Side-chain changes in a minibinder against a T9SS type A sorting domain

A protein surface built from strands and loops poses a mixed chemical problem: a partner must cover exposed nonpolar side chains while accommodating the carboxylates and backbone polar groups beside them. Here that surface belongs to a T9SS type A sorting domain-containing protein from a Saprospiraceae bacterium, and the partner is a helical minibinder of 78 residues. All structures and binding effects described here are inferred by computation, not observed in experiments.

Target sequence: MEFFPNPTEGQVTIRKSNVDLIIQDIKVVNTLNGLSHFETSGFTAKENEIKLYLDDIPAGAYYIQLQTNKGQMTKKIVKMQ

Starting binder sequence: MSERLKEARKILRRYVRNVELFKDMSEEGLRRNVRNVIEHLRRMGFSKEEIREAVEELPKRYPEVPPERVKIFLEELR

The two are predicted to dock like this:
């Protein structure tokens, strides 16, 4: 699973490294205060790439937390500007 | 418009802007996610009335917002 660009100015691409991975939920949380800025539930992403538009969240560090059919995956990203 | 409603509109726009994440979702799943957004805003301290106002303002500020998405939000807010 790849996350880019990092740092980002607002758009983050999540690319599957394996076609068998199914993204089921996405959560974006601030690393310092744990505030959630984006969440889904009951979601199934079959595309090999997903673009997240986070251009309106504050600059800072965030966790992107994915629930998948192969377990939870977490990546730290930095939002510039 | 108050600074509080500005923050609510930013959260709502973020969900609308990421609409393609929901295209493989059933109508029931879509409504569940709308309820989660509303609950998120309620946990932040926005009243139902404040959330409704922000939803109603959303297509005026962002003309590309689908009317069906606004309708679903309003239905879940009653």
């Amino acid at each position: 699973m790849e996350f880019f660009p990092n740092p980002t100015e607002g758009q983050v691409t999540i690319r599957k490294s394996n076609v068998d991975l199914i993204i089921q939920d996405i959560k974006v949380v601030n690393t310092l205060n744990g505030l959630s800025h984006f969440e889904t539930s009951g979601f199934t992403a079959k595309e090999n790439e997903i673009k997240l538009y986070l251009d309106d969240i504050p600059a800072g560090a965030y966790y992107i937390q994915l629930q998948t059919n192969k377990g939870q995956m977490t990546k730290k990203i930095v939002k510039m500007q | 418009m108050s600074e509080r409603l500005k923050e609510a509109r930013k959260i709502l726009r973020r969900y609308v802007r990421n609409v393609e994440l929901f295209k493989d979702m059933s109508e029931e799943g879509l409504r569940r996610n709308v309820r989660n957004v509303i609950e998120h805003l309620r946990r932040m301290g926005f009243s139902k009335e404040e959330i409704r106002e922000a939803v109603e303002e959303l297509p005026k500020r962002y003309p590309e917002v689908p009317p069906e998405r606004v309708k679903i939000f309003l239905e879940e807010l009653r």

Each step makes several changes to the binder and is compared with the template, meaning the best design so far. The starting binder is the first template.

Step 1. K10Y and N18S alter the binder's first helix. Lys10 only grazes target Asp56, whereas Asn18 rests against target Phe38 and Tyr53 and hydrogen-bonds to the Tyr53 backbone. The pair is predicted to be damaging. The variant cannot be placed reliably on the target, so its contacts are unknown. Serine may be too short to reach the backbone group that asparagine engages.

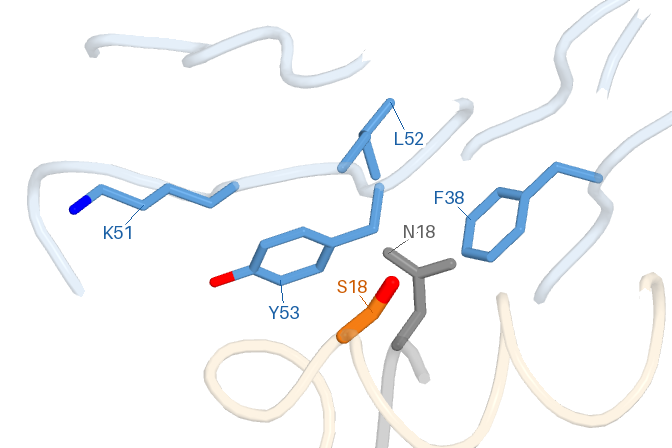
N18S near target Phe38, Lys51, Leu52 and Tyr53, with the old side chain in gray, the new one in orange and target residues in blue. These views use one predicted model apiece and draw its polar contacts as dashes; the text counts only contacts that most of the models share.

Step 2. R14K is combined with H40N. Binder Arg14 forms a salt bridge with target Asp56, hydrogen-bonds to the His37 backbone and lies against Phe38 and Ile57. Binder His40, in the second helix, bonds to the backbone of target Ser36. The prediction is that these changes are severely damaging, and no dependable complex emerges. Lysine keeps the charge but lacks arginine's broad guanidinium group, which may be needed to reach a carboxylate and a backbone group at once.

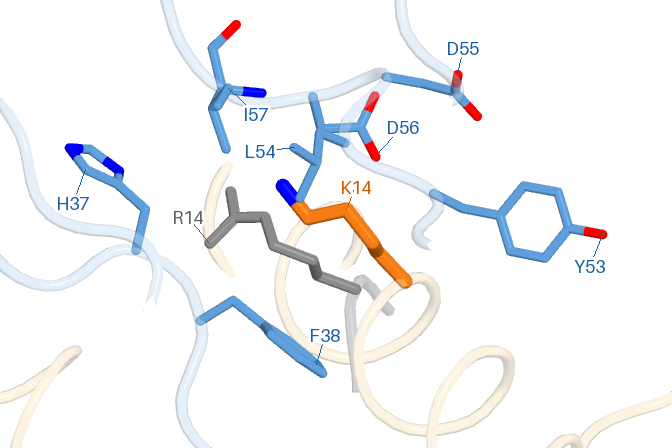
R14K with target His37, Phe38, Asp56 and Ile57.

Step 3. R13Q, R14K and R17M replace three arginines of the first helix. Arg13 and Arg17 pair with target Asp55, Arg14 pairs with Asp56, and Arg17 also leans on target Tyr53. This set is predicted to be highly damaging, leaving the binding geometry uncertain. Neither glutamine nor methionine can form a salt bridge, so weaker charge complementarity with the target's acidic loop is a likely cause.

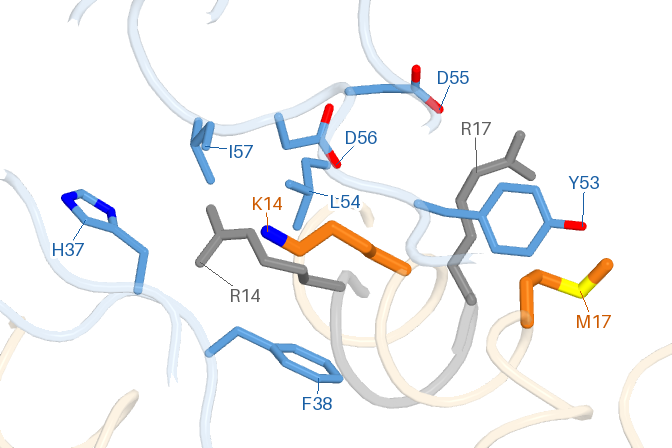
R14K and R17M near target His37, Tyr53, Asp55 and Asp56.

Step 4. R17W and H40L replace the binder arginine that meets target Tyr53 and Asp55 and the histidine that bonds to the target Ser36 backbone. Together they are predicted to be very damaging. No trustworthy placement results. Tryptophan could in principle stack with tyrosine, but it offers the aspartate no positive charge, and a leucine side chain cannot hydrogen-bond. Either loss could contribute.

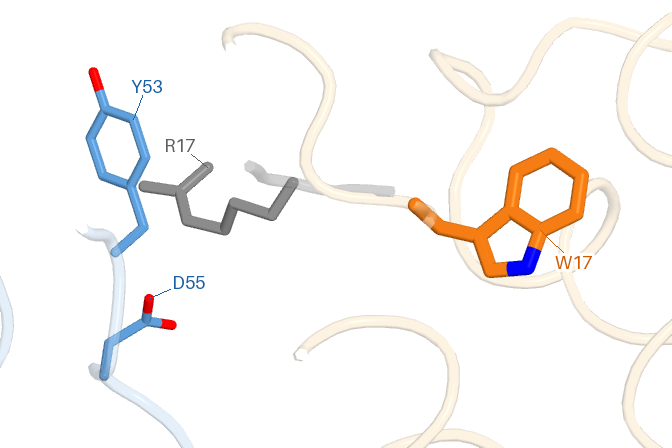
R17W beside target Tyr53 and Asp55, with the variant superimposed on the earlier design's pose.

Step 5. E20M changes a binder glutamate that brushes target Lys51 and Tyr53, and M25L changes a loop methionine lying against target Phe43. The combination is predicted to be damaging, and its position on the target is unresolved. Glu20 may offer some attraction to the target lysine, but these modest contacts do not clearly explain the result.

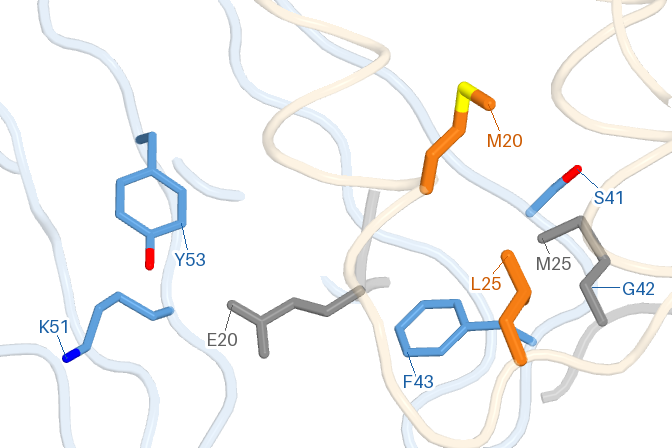
M25L and E20M near target Phe43, Lys51 and Tyr53.

Step 6. R17W is paired with L21P. Binder Arg17 contacts target Tyr53 and Asp55, while Leu21 sits in a nonpolar patch formed by target Ile26, Phe38, Phe43, Ile50 and Leu52. A strongly damaging effect is predicted, with no reliable docking arrangement. Besides the loss of arginine's charge, proline lacks the backbone NH that a helix uses and may distort this part of the first helix.

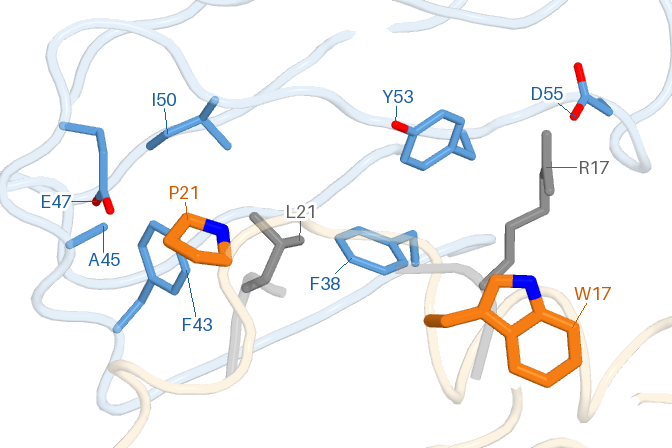
L21P and R17W with target Phe38, Phe43, Ile50, Tyr53 and Asp55.

Step 7. K10G, Y15M and F22Y all fall in the first helix. Lys10 and Tyr15 make only glancing contact with target Asp56 and Phe38, respectively, and Phe22 rests on target Thr40. The three are predicted to be damaging as a group. The modelled complex is too uncertain to interpret. Glycine may loosen the helix, although the old contacts single out no cause.

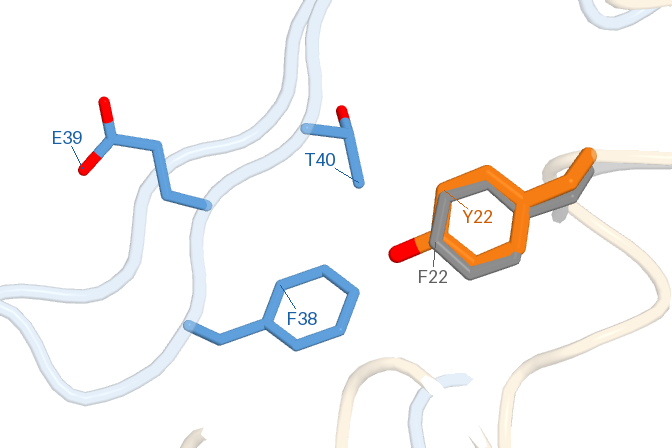
F22Y near target Phe38, Glu39 and Thr40.

Step 8. R14K, L21I and F22L retain the general chemistry of each binder position. Arg14 links target His37 and Asp56, Leu21 occupies the nonpolar patch, and Phe22 touches target Thr40. This combination is predicted to be severely damaging and yields no credible binding mode. Every variant so far containing R14K has fared very poorly, which suggests that charge alone is insufficient there, though that change is never tested by itself.

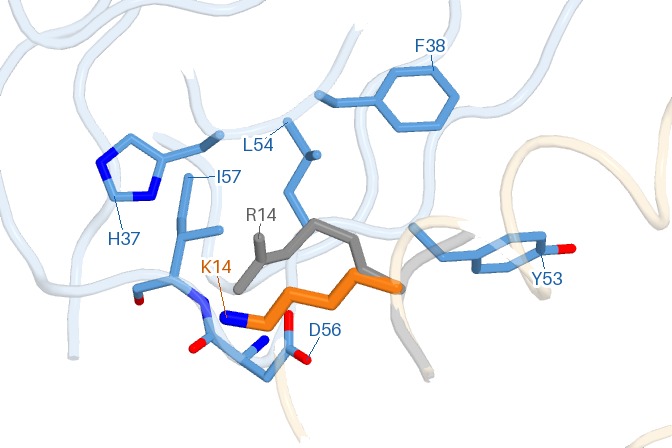
R14K near target His37, Phe38, Asp56 and Ile57, with the variant overlaid on the earlier design's pose.

Step 9. K10R, R17W and N18W replace the binder lysine skimming target Asp56, the arginine paired with target Asp55, and the asparagine bonded to the target Tyr53 backbone. The set is predicted to be heavily damaging, and the binder finds no well-defined position. Adjacent tryptophans probably crowd a region where the original residues make directed polar contacts.

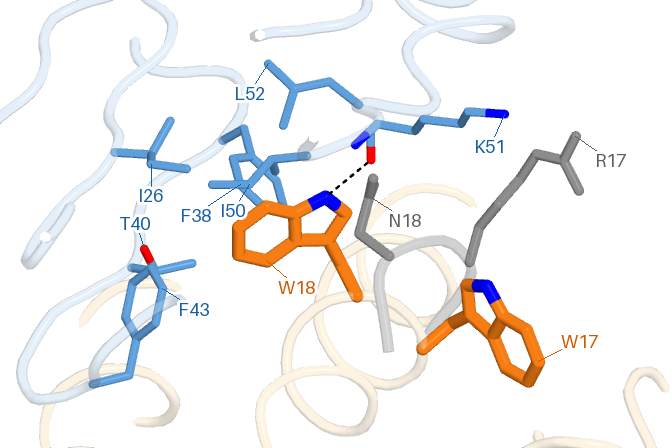
N18W and R17W near target Ile26, Phe38, Ile50 and Leu52.

Step 10. L21S and M25P replace the binder leucine in the nonpolar patch and the methionine against target Phe43. The pair is predicted to be advantageous and is carried into the template. Ser21 hydrogen-bonds to the backbone of target Lys51 and touches Tyr53, while Pro25 makes no lasting contact. Binder Phe22 now reaches target Ile26, Phe38 and Ile50, all formerly contacted by Leu21. Binder Asn36 and His40 lose their hydrogen bonds to target Ser41 and Ser36, respectively. The helix seems to settle differently, gaining a backbone bond while a neighbour takes over the nonpolar patch. Proline may help shape the following loop, but the two contributions cannot be separated.

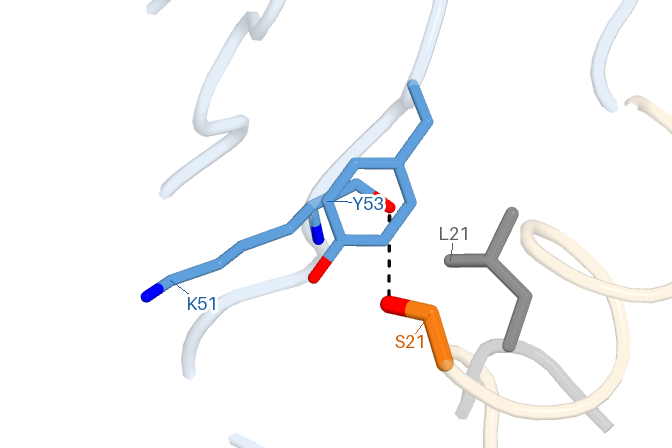
L21S with target Lys51 and Tyr53, the old binder being superimposed on the new pose.

Step 11. H40K and R61K change binder residues in the second and third helices, neither of which holds a steady target contact in the current template. The result is predicted to be advantageous, and both changes are kept. Lys40 hydrogen-bonds to the backbone of target Ser36, while Lys61 has no persistent partner on the target. A long, flexible donor plausibly recovers the bond that histidine lost, although an indirect effect of R61K is possible.

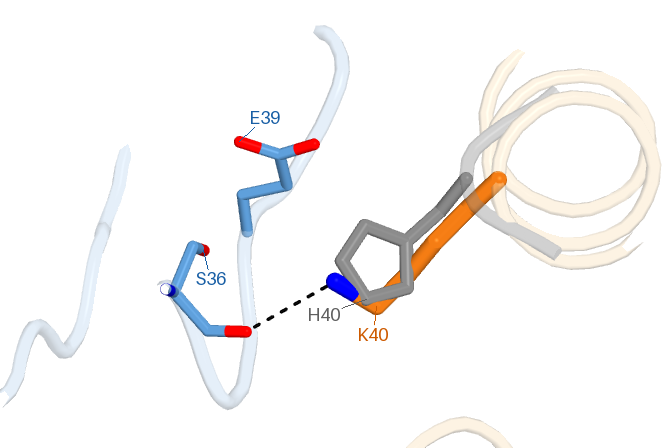
H40K near target Ser36 and Glu39.

Step 12. R14H and S21D alter binder Arg14, which still engages target His37, Asp56 and Ile57, and Ser21, which bonds to the target Lys51 backbone. These changes are predicted to be very damaging, and no secure placement remains. Histidine is shorter than arginine and mostly neutral. Aspartate cannot donate a side-chain hydrogen bond as serine does, so both polar attachments may suffer.

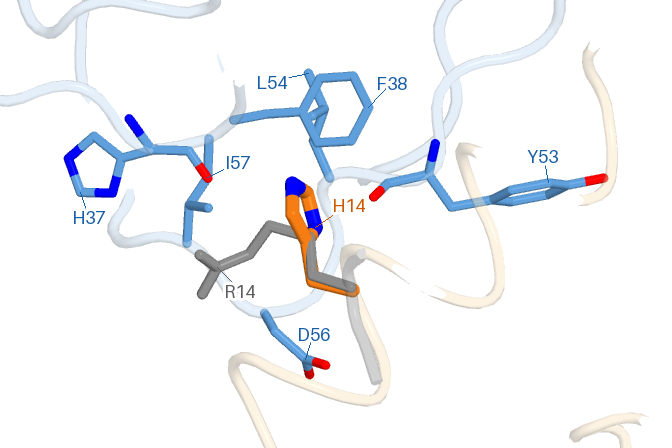
R14H with target His37, Phe38, Asp56 and Ile57.

Step 13. K10E and K40Q replace two binder lysines. In this template, Lys10 lies against target Asp56 and bonds to its backbone, and Lys40 bonds to the target Ser36 backbone. The prediction is for a strongly damaging effect. Glu10 merely skims Asp56, and Gln40 holds no steady contact. Binder Tyr15 also leaves target Phe38, and binder Asn36 loses a bond to the target Glu39 backbone. Losing both lysine bonds while placing a carboxylate near an acidic loop probably accounts for the decline.

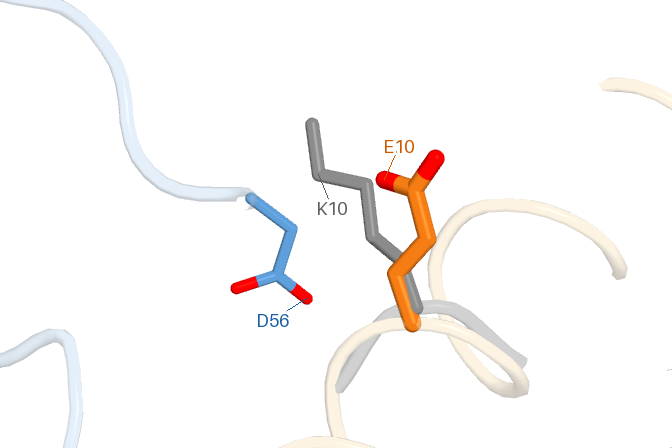
K10E beside target Asp56.

Step 14. N18L and K23L put leucine at two polar binder positions. Asn18 contacts target Phe38, Leu52 and Tyr53 and bonds to the Tyr53 backbone, while loop residue Lys23 forms a salt bridge with target Glu47. This pair is predicted to be highly damaging, with no dependable model of the interface. Leucine resembles asparagine in size but supplies neither polar interaction, suggesting that nonpolar bulk is a poor substitute.

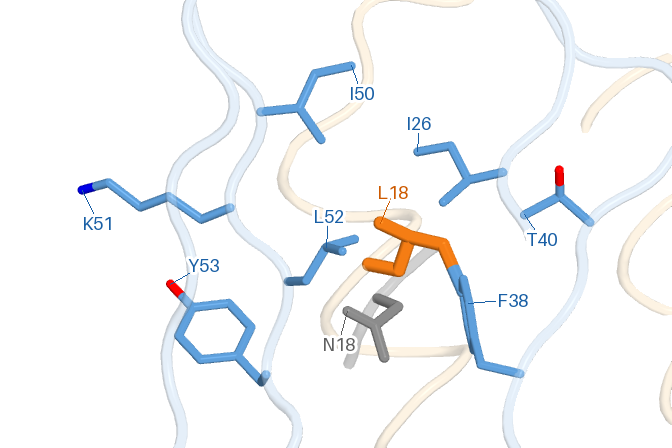
N18L among target Phe38, Ile50, Leu52 and Tyr53.

Step 15. Y15K and V19P lie a turn apart in the first helix. Tyr15 rests against target Phe38, and Val19 has no consistent target contact. Together the changes are predicted to be severely damaging, and the binder's orientation becomes uncertain. Lysine removes an aromatic partner for Phe38, and proline may kink the helix that carries much of the interface.

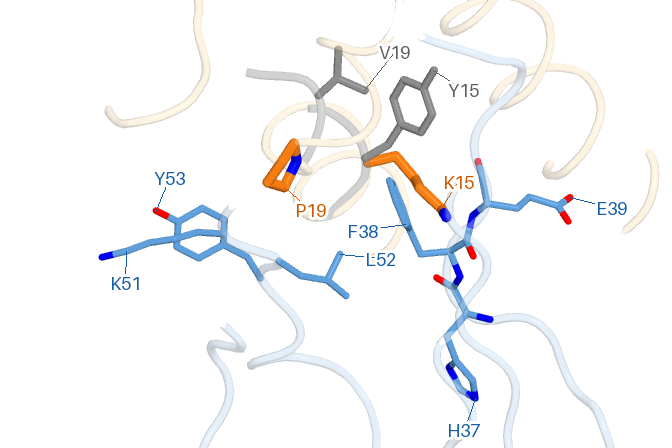
V19P and Y15K near target His37, Phe38 and Glu39, with the variant overlaid on the earlier design's pose.

Step 16. K10P and R32H replace binder Lys10, bonded to the target Asp56 backbone, and Arg32 of the second helix, bonded to the backbones of target Ser41 and Gly42. The variant is predicted to be strongly damaging. Pro10 only grazes Asp56. His32 bonds to Ser41 but loses the backbone bonds. Binder Asn33 loses contacts with target Ser41 and Gly42, binder Asn36 switches from the target Glu39 backbone to Ser41, and binder Pro25 meets target Phe43. The gains apparently fail to offset the lost backbone bonding, and proline may also strain the first helix.

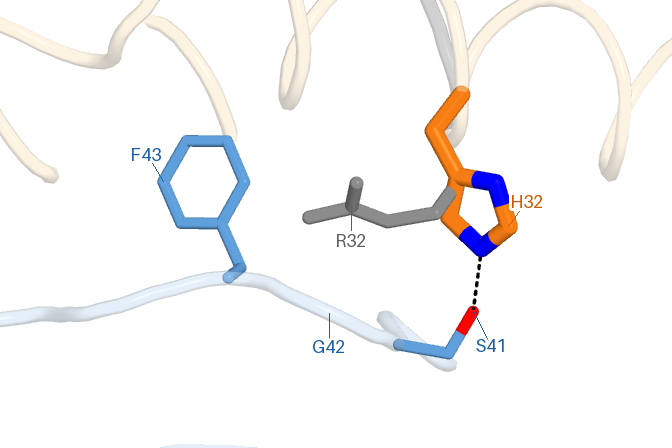
R32H with target Ser41, Gly42 and Phe43.

Step 17. Y15K and K40F replace the binder tyrosine against target Phe38 and the lysine bonded to the target Ser36 backbone. A very damaging outcome is predicted, without a reliable bound arrangement. Phenylalanine has no side-chain donor for Ser36. Both variants bearing Y15K fare very poorly, consistent with a preference for an aromatic ring there, though each carries another plausible liability.

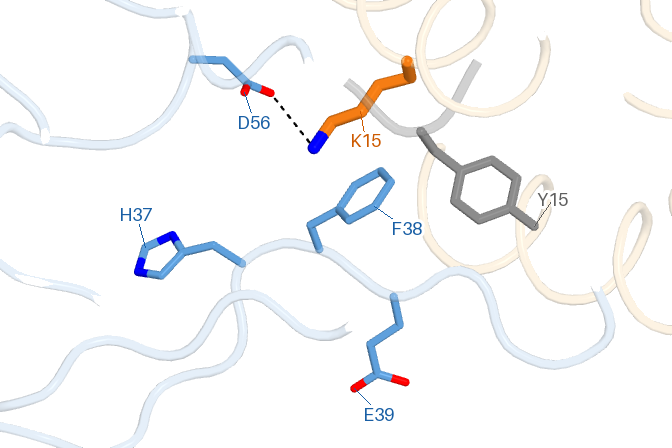
Y15K near target His37, Phe38, Glu39 and Asp56.

Step 18. F22L is combined with F46Y and L58A. Binder Phe22 now spans target Ile26, Phe38, Thr40, Phe43 and Ile50. Binder Phe46, in a loop, and Leu58, in the third helix, make no steady target contact. The set is predicted to be advantageous and becomes the template. Leu22 retains Phe43 and Ile50, while Tyr46 and Ala58 still have no regular target partner. Binder Val19 now reaches target Phe38, and binder Tyr15 adds contact with target His37 and a hydrogen bond to Glu39. Binder Asn33 leaves target Thr40. The smaller leucine may let the helix settle closer, although the other changes could act through the binder's fold. F22L also appeared in step 8, with different companions and Leu21 replaced by isoleucine, so its effect may depend on context.

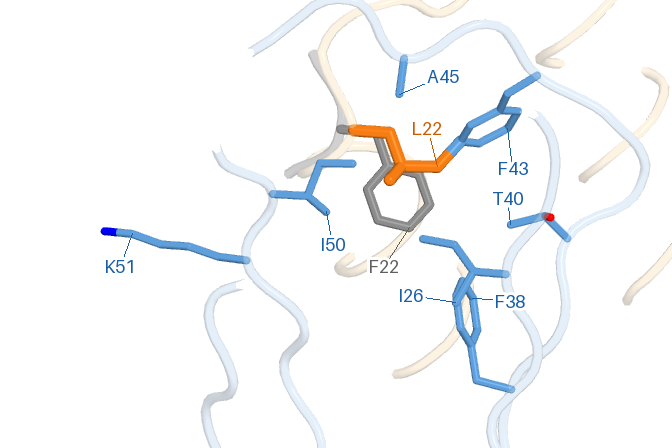
F22L with target Ile26, Phe38, Thr40, Phe43 and Ile50.

The design from step 18 is the best overall. It carries L21S, F22L, M25P, H40K, F46Y, L58A and R61K, is predicted to be far better than the starting binder, and has a confidently modelled interface.

Final binder sequence: MSERLKEARKILRRYVRNVESLKDPSEEGLRRNVRNVIEKLRRMGYSKEEIREAVEEAPKKYPEVPPERVKIFLEELR

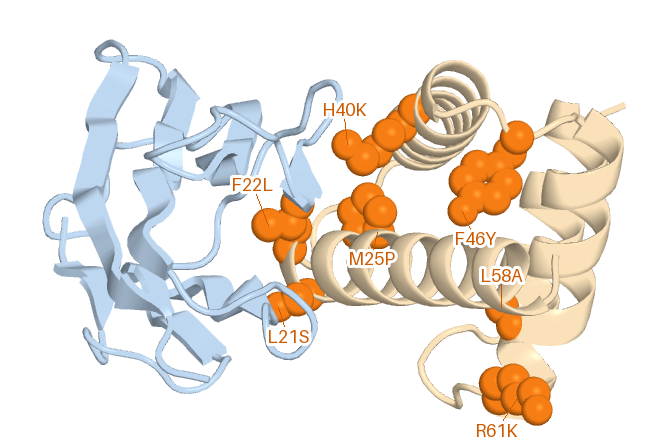
The final complex, with the target in pale blue, the binder in pale orange and side chains that differ from the start as orange spheres.

Because the changes always came in groups, preferences at single positions remain inferences. The predictions favor a positively charged first helix facing target Asp55 and Asp56, with arginines at binder positions 13, 14 and 17. They also favor side chains that hydrogen-bond to the target's exposed backbone: Arg14 to His37, Asn18 to Tyr53 and a small Ser21 to Lys51. From the second helix, binder Arg32 and Asn33 engage target Ser41 and Gly42, Asn36 engages Glu39, and Lys40 reaches Ser36. The nonpolar patch appears best served by an aromatic binder Tyr15 and a compact Val19 against target Phe38, with binder Leu22 against Phe43 and Ile50.

The predictions disfavor combinations that replace Arg14, even with lysine, exchange the polar residues at binder positions 17, 18 or 40 for nonpolar ones, add a carboxylate at position 10 or 21, or put proline inside the first helix. Overall, they favor moderate nonpolar coverage, held in place by salt bridges and hydrogen bonds to the target's backbone.